# A nanobody against a PAS domain S-box protein

The starting design is a nanobody (VHH) whose CDR loops sit against a largely helical patch of a PAS domain S-box protein from a Gammaproteobacteria bacterium. All structures and binding changes here are computed, not measured.

Target sequence: MNYSQEFENISDLIHNASVGIHFVNSDGIIIYANSTELEMLGYTEGEYIGHHTSEFQLEDHILCDMMTRLGQQETLKNYPAKVKAKQGVKYVLFNSTAYFKDEKFVHTRCFAADIYKPVYDAFVSHSEYFK

Starting design: DVQLQESGGGLVQAGGSLRLSCAASGSIDSIFMIGWWRQAPGKEREFVARIFKGGSTKLADSVKGRFTISIDSAENTLALQMNRLKPEDTAVYYCFAHYFGDYWGQGTQVTVSS

Predicted starting complex, target first:
Amino acid sequence: MNYSQEFENISDLIHNASVGIHFVNSDGIIIYANSTELEMLGYTEGEYIGHHTSEFQLEDHILCDMMTRLGQQETLKNYPAKVKAKQGVKYVLFNSTAYFKDEKFVHTRCFAADIYKPVYDAFVSHSEYFK
Amino acid sequence: DVQLQESGGGLVQAGGSLRLSCAASGSIDSIFMIGWWRQAPGKEREFVARIFKGGSTKLADSVKGRFTISIDSAENTLALQMNRLKPEDTAVYYCFAHYFGDYWGQGTQVTVSS
Repeated sequence: MNYSQEFENISDLIHNASVGIHFVNSDGIIIYANSTELEMLGYTEGEYIGHHTSEFQLEDHILCDMMTRLGQQETLKNYPAKVKAKQGVKYVLFNSTAYFKDEKFVHTRCFAADIYKPVYDAFVSHSEYFK
Repeated sequence: DVQLQESGGGLVQAGGSLRLSCAASGSIDSIFMIGWWRQAPGKEREFVARIFKGGSTKLADSVKGRFTISIDSAENTLALQMNRLKPEDTAVYYCFAHYFGDYWGQGTQVTVSS
């Protein structure tokens, strides 16, 4: 029995996931965000999609480090970051991969979990990304 | 590795203009972030301007409206056009790139006389 045909459409699965999901293309533009990401950050689609991801990251060097690692096909696992939500700073853990086609970077697959500041601080303290 | 070489620094009177260039050893269009930082005597190095891949720019508040940052893809250079220069703009200006790590140029001196 082939069970791969027994679950919902993948785009619906991603859109309805309980964690935030967004994709960033090679120019740094957010090309997709699911409903959970938009609700978590307080943005409308028009305020978020089509905008450069640097508008929502507080720390340029963190954004650069993440995008560099993803461009090298590294998986980001529990990468702690600060993001600019509409009503203030939010703390997130990113779990991200990159989609490549014909050996060219196409876009990120970024999963964002909203976390409390003390959890963020703990991940920063123990992070292998911030030696 | 990315090698960065600045040029265009010098002495200029207050109110004058200078254009700094930064030549990159690899394709500048492949660098995720490139920009300018400066360091005045006795001060910490401070942000001036940067461009992300895709064209998103940011300038420090102290230089907004006077400085313009741009990339010339054909010449493979980053430029900083500095207008209405003030004595407080006197500093060593460093080209900075983020591309598989942090890379700095050697710096170019800009001196603005009153």

Numbering is sequential along each chain, not by antibody convention. In CDR1, binder F32 rests on target L63, C64 and M67, and binder M33 on target D60 and C64. In CDR2, F52 spans target H52, S54, D60, L63 and C64, while R50 forms a salt bridge with D60. Binder K53 makes a backbone hydrogen bond to target H52, and binder S56 touches H52 and hydrogen-bonds to S54. In CDR3, H98 meets target C64 and hydrogen-bonds to T68, and F100 lies against T68 and Q72.

Mutations are always in the binder. Each mutant is built from and compared with the reference, the best design so far.

## The loops around target C64

According to the prediction, M to I at position 33 with F to T at position 100 makes the binder worse at holding the target. The mutant cannot be placed reliably. Shorter, branched side chains may fail to reach target D60 and C64 from position 33, and T68 and Q72 from position 100.

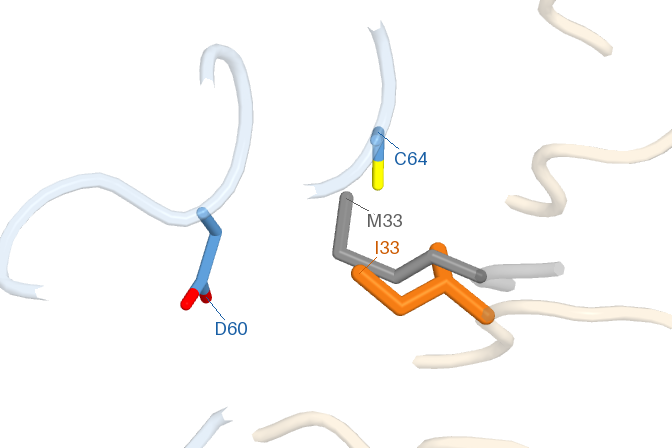
M to I at position 33 beside target D60 and C64, with the old side chain gray, the new orange and target residues blue. These views use one predicted model apiece and draw its polar contacts as dashes; the text goes by what most predictions agree on, which may be fewer bonds.

With F to N at position 52 and H to V at position 98, the binder is expected to bind less avidly. Its pose is uncertain, but asparagine lacks the ring that covers target L63 and C64, and valine's side chain cannot hydrogen-bond to T68.

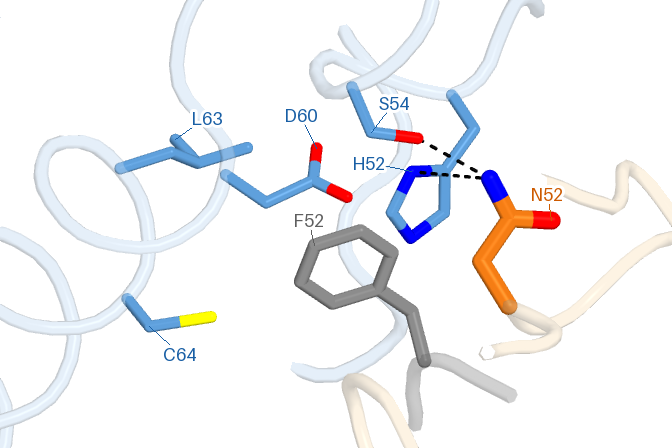
F to N at position 52, with target H52, S54, D60, L63 and C64.

Our model suggests that G to H at position 54 with H to I at position 98 hinders recognition of the target. No dependable structure emerges. Histidine may crowd a spot where glycine only grazes target D27, and isoleucine has no polar group to offer T68.

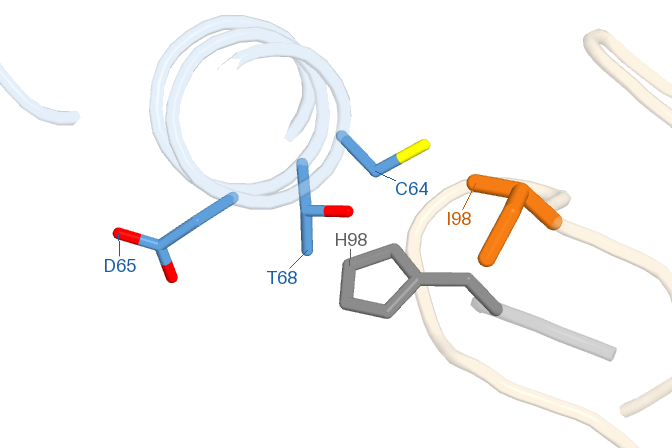
H to I at position 98, with target C64, D65 and T68.

M to Y at position 33 with K to N at position 53 is predicted to loosen the binder's hold. The new contacts are unclear. Tyrosine may be too bulky against target D60 and C64, whereas the backbone bond from position 53 could in principle survive a new side chain.

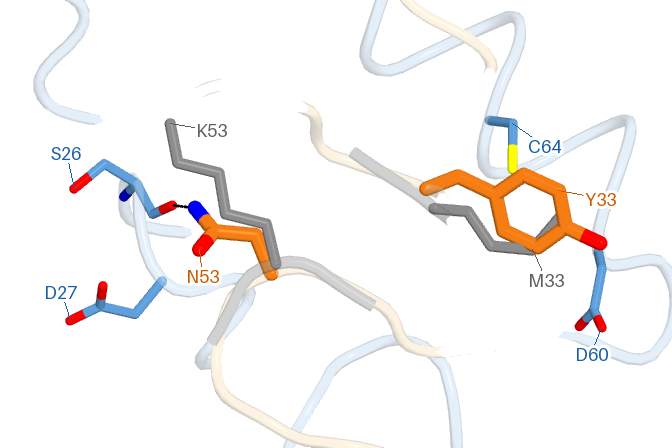
M to Y at position 33 and K to N at position 53, with target S26, D27, D60 and C64.

With K to F at position 58 and H to R at position 98, the modelled binder may well bind less avidly. It has no trustworthy pose. Phenylalanine removes a positive charge near target D60, and arginine may be too long for histidine's place against C64 and T68.

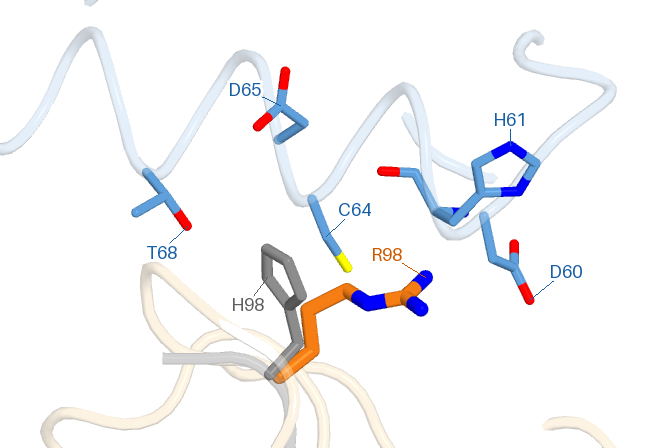
H to R at position 98, overlaid on the reference pose near target D60, C64 and T68.

Our model suggests that G to I at position 54 alone hinders recognition, so the starting design remains the reference. Glycine's faint contact with target D27 explains little, and the mutant's placement is unresolved. The loop may need glycine's small size or backbone freedom.

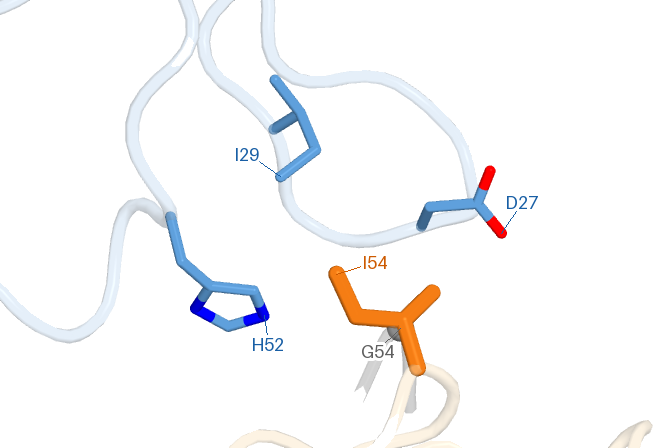
G to I at position 54, with target D27, I29 and H52.

## CDR1 and CDR2

According to the prediction, F to M at position 32 makes the binder far better at holding the target. Methionine keeps the contacts with target C64 and M67 and trades L63 for T68. A flexible, nonpolar chain plausibly follows this helical surface better than a rigid ring. This mutant becomes the reference.

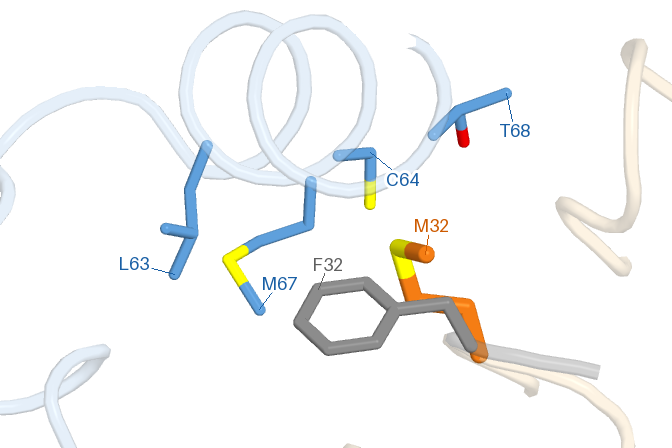
F to M at position 32, with target L63, C64, M67 and T68.

With F to P at position 52 and G to L at position 54, the binder is expected to bind far less avidly. No convincing pose is found. Proline removes the ring lying across target H52, L63 and C64, and both mutations could distort CDR2.

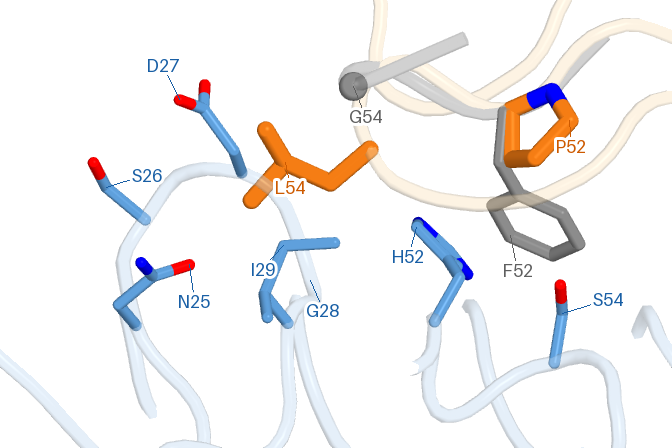
F to P at position 52 and G to L at position 54, overlaid on the reference pose near target D27, H52 and S54.

Our model suggests that M to F at position 32 with M to L at position 33 greatly hinders recognition. Phenylalanine regains target L63 and loses T68, while leucine touches D60 and C64 as methionine does. Undoing the earlier gain at position 32 could explain the drop, leaving leucine's own effect unknown.

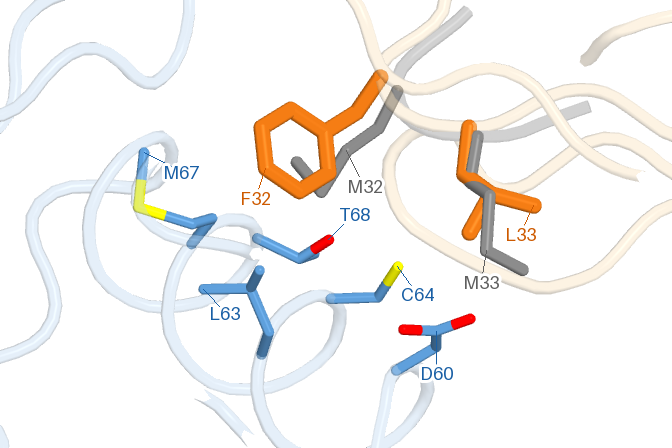
M to F at position 32 and M to L at position 33, with target D60, L63, C64, M67 and T68.

## Position 100 and the other loops

According to the prediction, S to A at position 56 with F to Y at position 100 improves the binder's hold. Alanine stays against target H52 but gives up the hydrogen bond to S54. Tyrosine still lies on target T68 and Q72, polar neighbors that may suit its hydroxyl. Neither mutation can be credited alone, and both enter the reference.

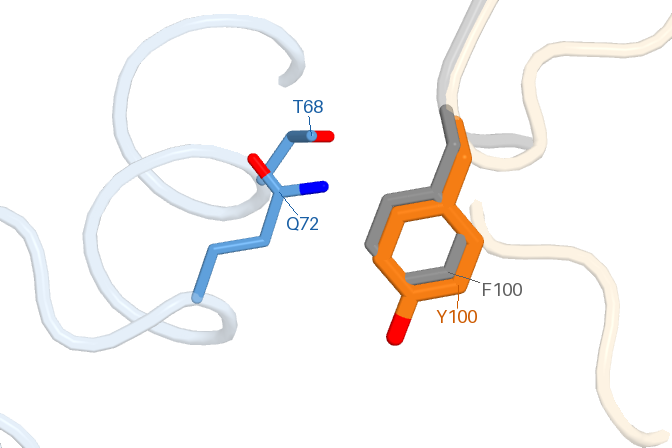
F to Y at position 100, with target T68 and Q72.

With F to N at position 52 and Y to L at position 100, predicted binding is far weaker. The pose shifts: asparagine touches target H52 and hydrogen-bonds to S54, but leaves D60, L63 and C64. Leucine moves to target M67, G71 and F105. Binder M32 exchanges target C64 and T68 for G28 and L63, and binder K53 loses its bond to H52 and meets D27. The aromatic rings may therefore help set the binder's orientation.

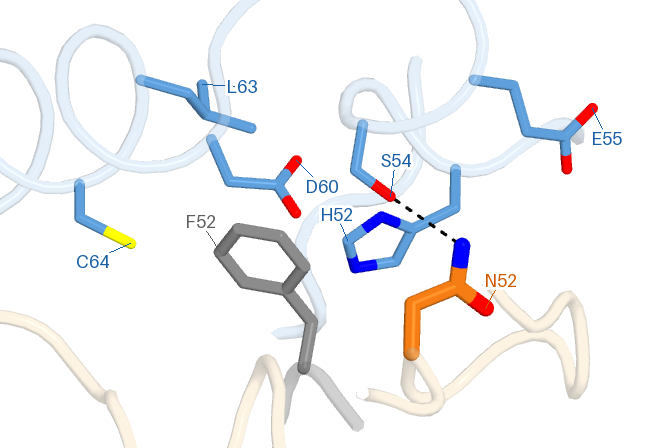
F to N at position 52, with target H52, S54, E55, D60, L63 and C64.

Our model suggests that M to L at position 32 with Y to N at position 100 enhances recognition. Leucine keeps target C64 but not M67 or T68, and asparagine only brushes T68 and Q72. These sparser contacts do not explain the gain. Both mutations join A56 in the reference.

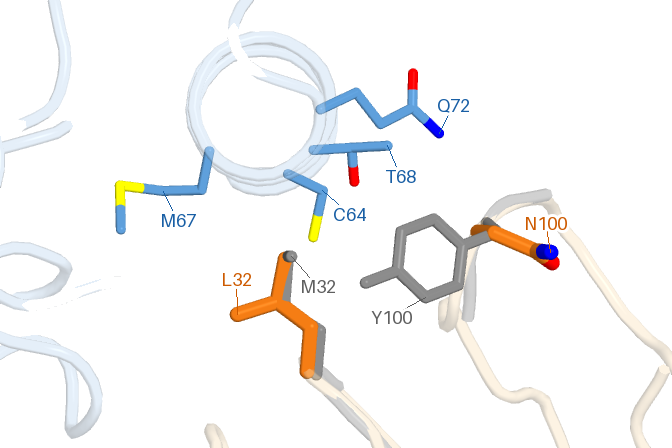
M to L at position 32 and Y to N at position 100, with target C64, M67, T68 and Q72.

## CDR2 and the edge of CDR3

F to K at position 52 with Y to Q at position 99 is predicted to make the binder far worse at holding the target. The resulting arrangement is uncertain. Binder Y99 hardly reaches target T68, so a charge replacing the ring over L63 and C64 seems the likelier cause.

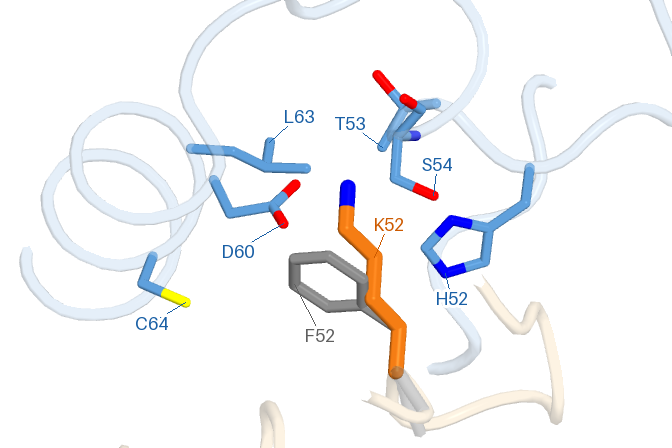
F to K at position 52, overlaid on the reference pose near target H52, D60, L63 and C64.

With F to A at position 52 and K to Y at position 53, the binder is expected to bind much less avidly. It cannot be positioned with confidence. Alanine probably leaves a gap over target L63 and C64, and tyrosine might disturb the backbone bond to target H52.

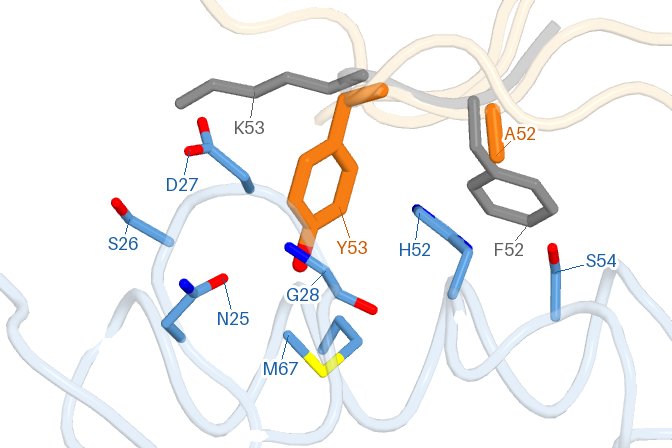
F to A at position 52 and K to Y at position 53, with target S26, D27, H52 and S54.

Our model suggests that G to W at position 54 with Y to K at position 99 severely hinders recognition. Both original residues touch the target only lightly, and the new contacts are unresolved. Crowding by tryptophan near target D27 would fit the other results at position 54.

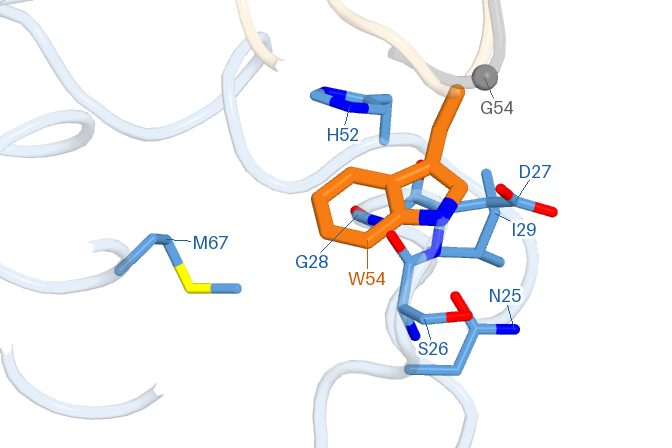
G to W at position 54, overlaid on the reference pose near target D27, I29 and H52.

According to the prediction, K to R at position 58 with Y to H at position 99 makes the binder no better or worse at holding the target. Arginine gains a salt bridge with target D60 and a hydrogen bond to the S54 backbone, while histidine makes no lasting contact. Binder K53 adds a salt bridge to target D27 and a hydrogen bond to the S26 backbone, and binder N100 hydrogen-bonds to Q72. These polar links may only repay the cost of displacing water. The reference is unchanged.

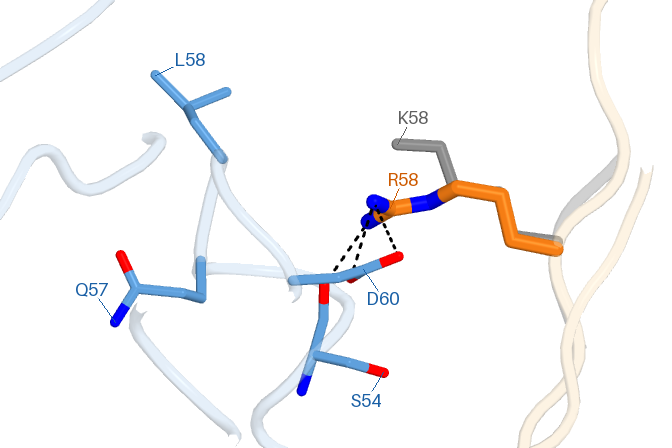
K to R at position 58, with target S54, Q57, L58 and D60.

## The whole interface

The best design carries F to L at position 32, S to A at position 56 and F to N at position 100. It has a confidently modelled interface and is predicted to bind far better than the start.

Final design: DVQLQESGGGLVQAGGSLRLSCAASGSIDSILMIGWWRQAPGKEREFVARIFKGGATKLADSVKGRFTISIDSAENTLALQMNRLKPEDTAVYYCFAHYNGDYWGQGTQVTVSS

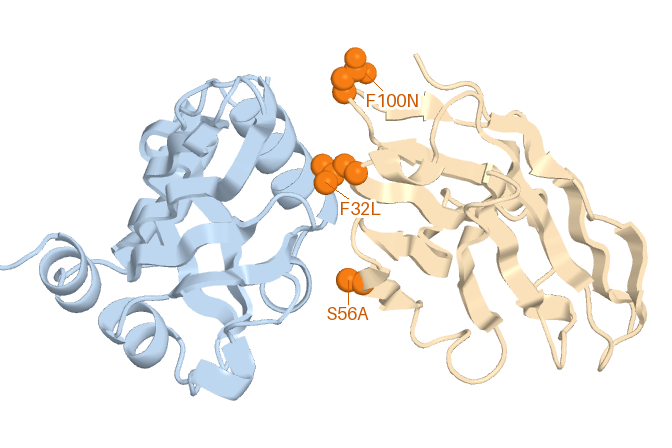
The final complex, with the target pale blue, the binder pale orange and side chains that differ from the start as orange spheres.

The predictions favor nonpolar cover around target L63 and C64, with an aromatic ring at binder position 52 and methionine or leucine rather than phenylalanine at 32. The favored designs keep binder M33 against target D60 and C64, the H98 hydrogen bond to T68 and the K53 backbone bond to H52, although none of these is tested alone. The salt bridge from binder R50 to target D60 also remains, untested.

At the edges, the predictions accept alanine at position 56 and tyrosine or asparagine at 100, and extra polar bonds bring no automatic gain. They argue against placing bulk at G54 or replacing F52 or H98, since every mutant that does so is computed to bind worse.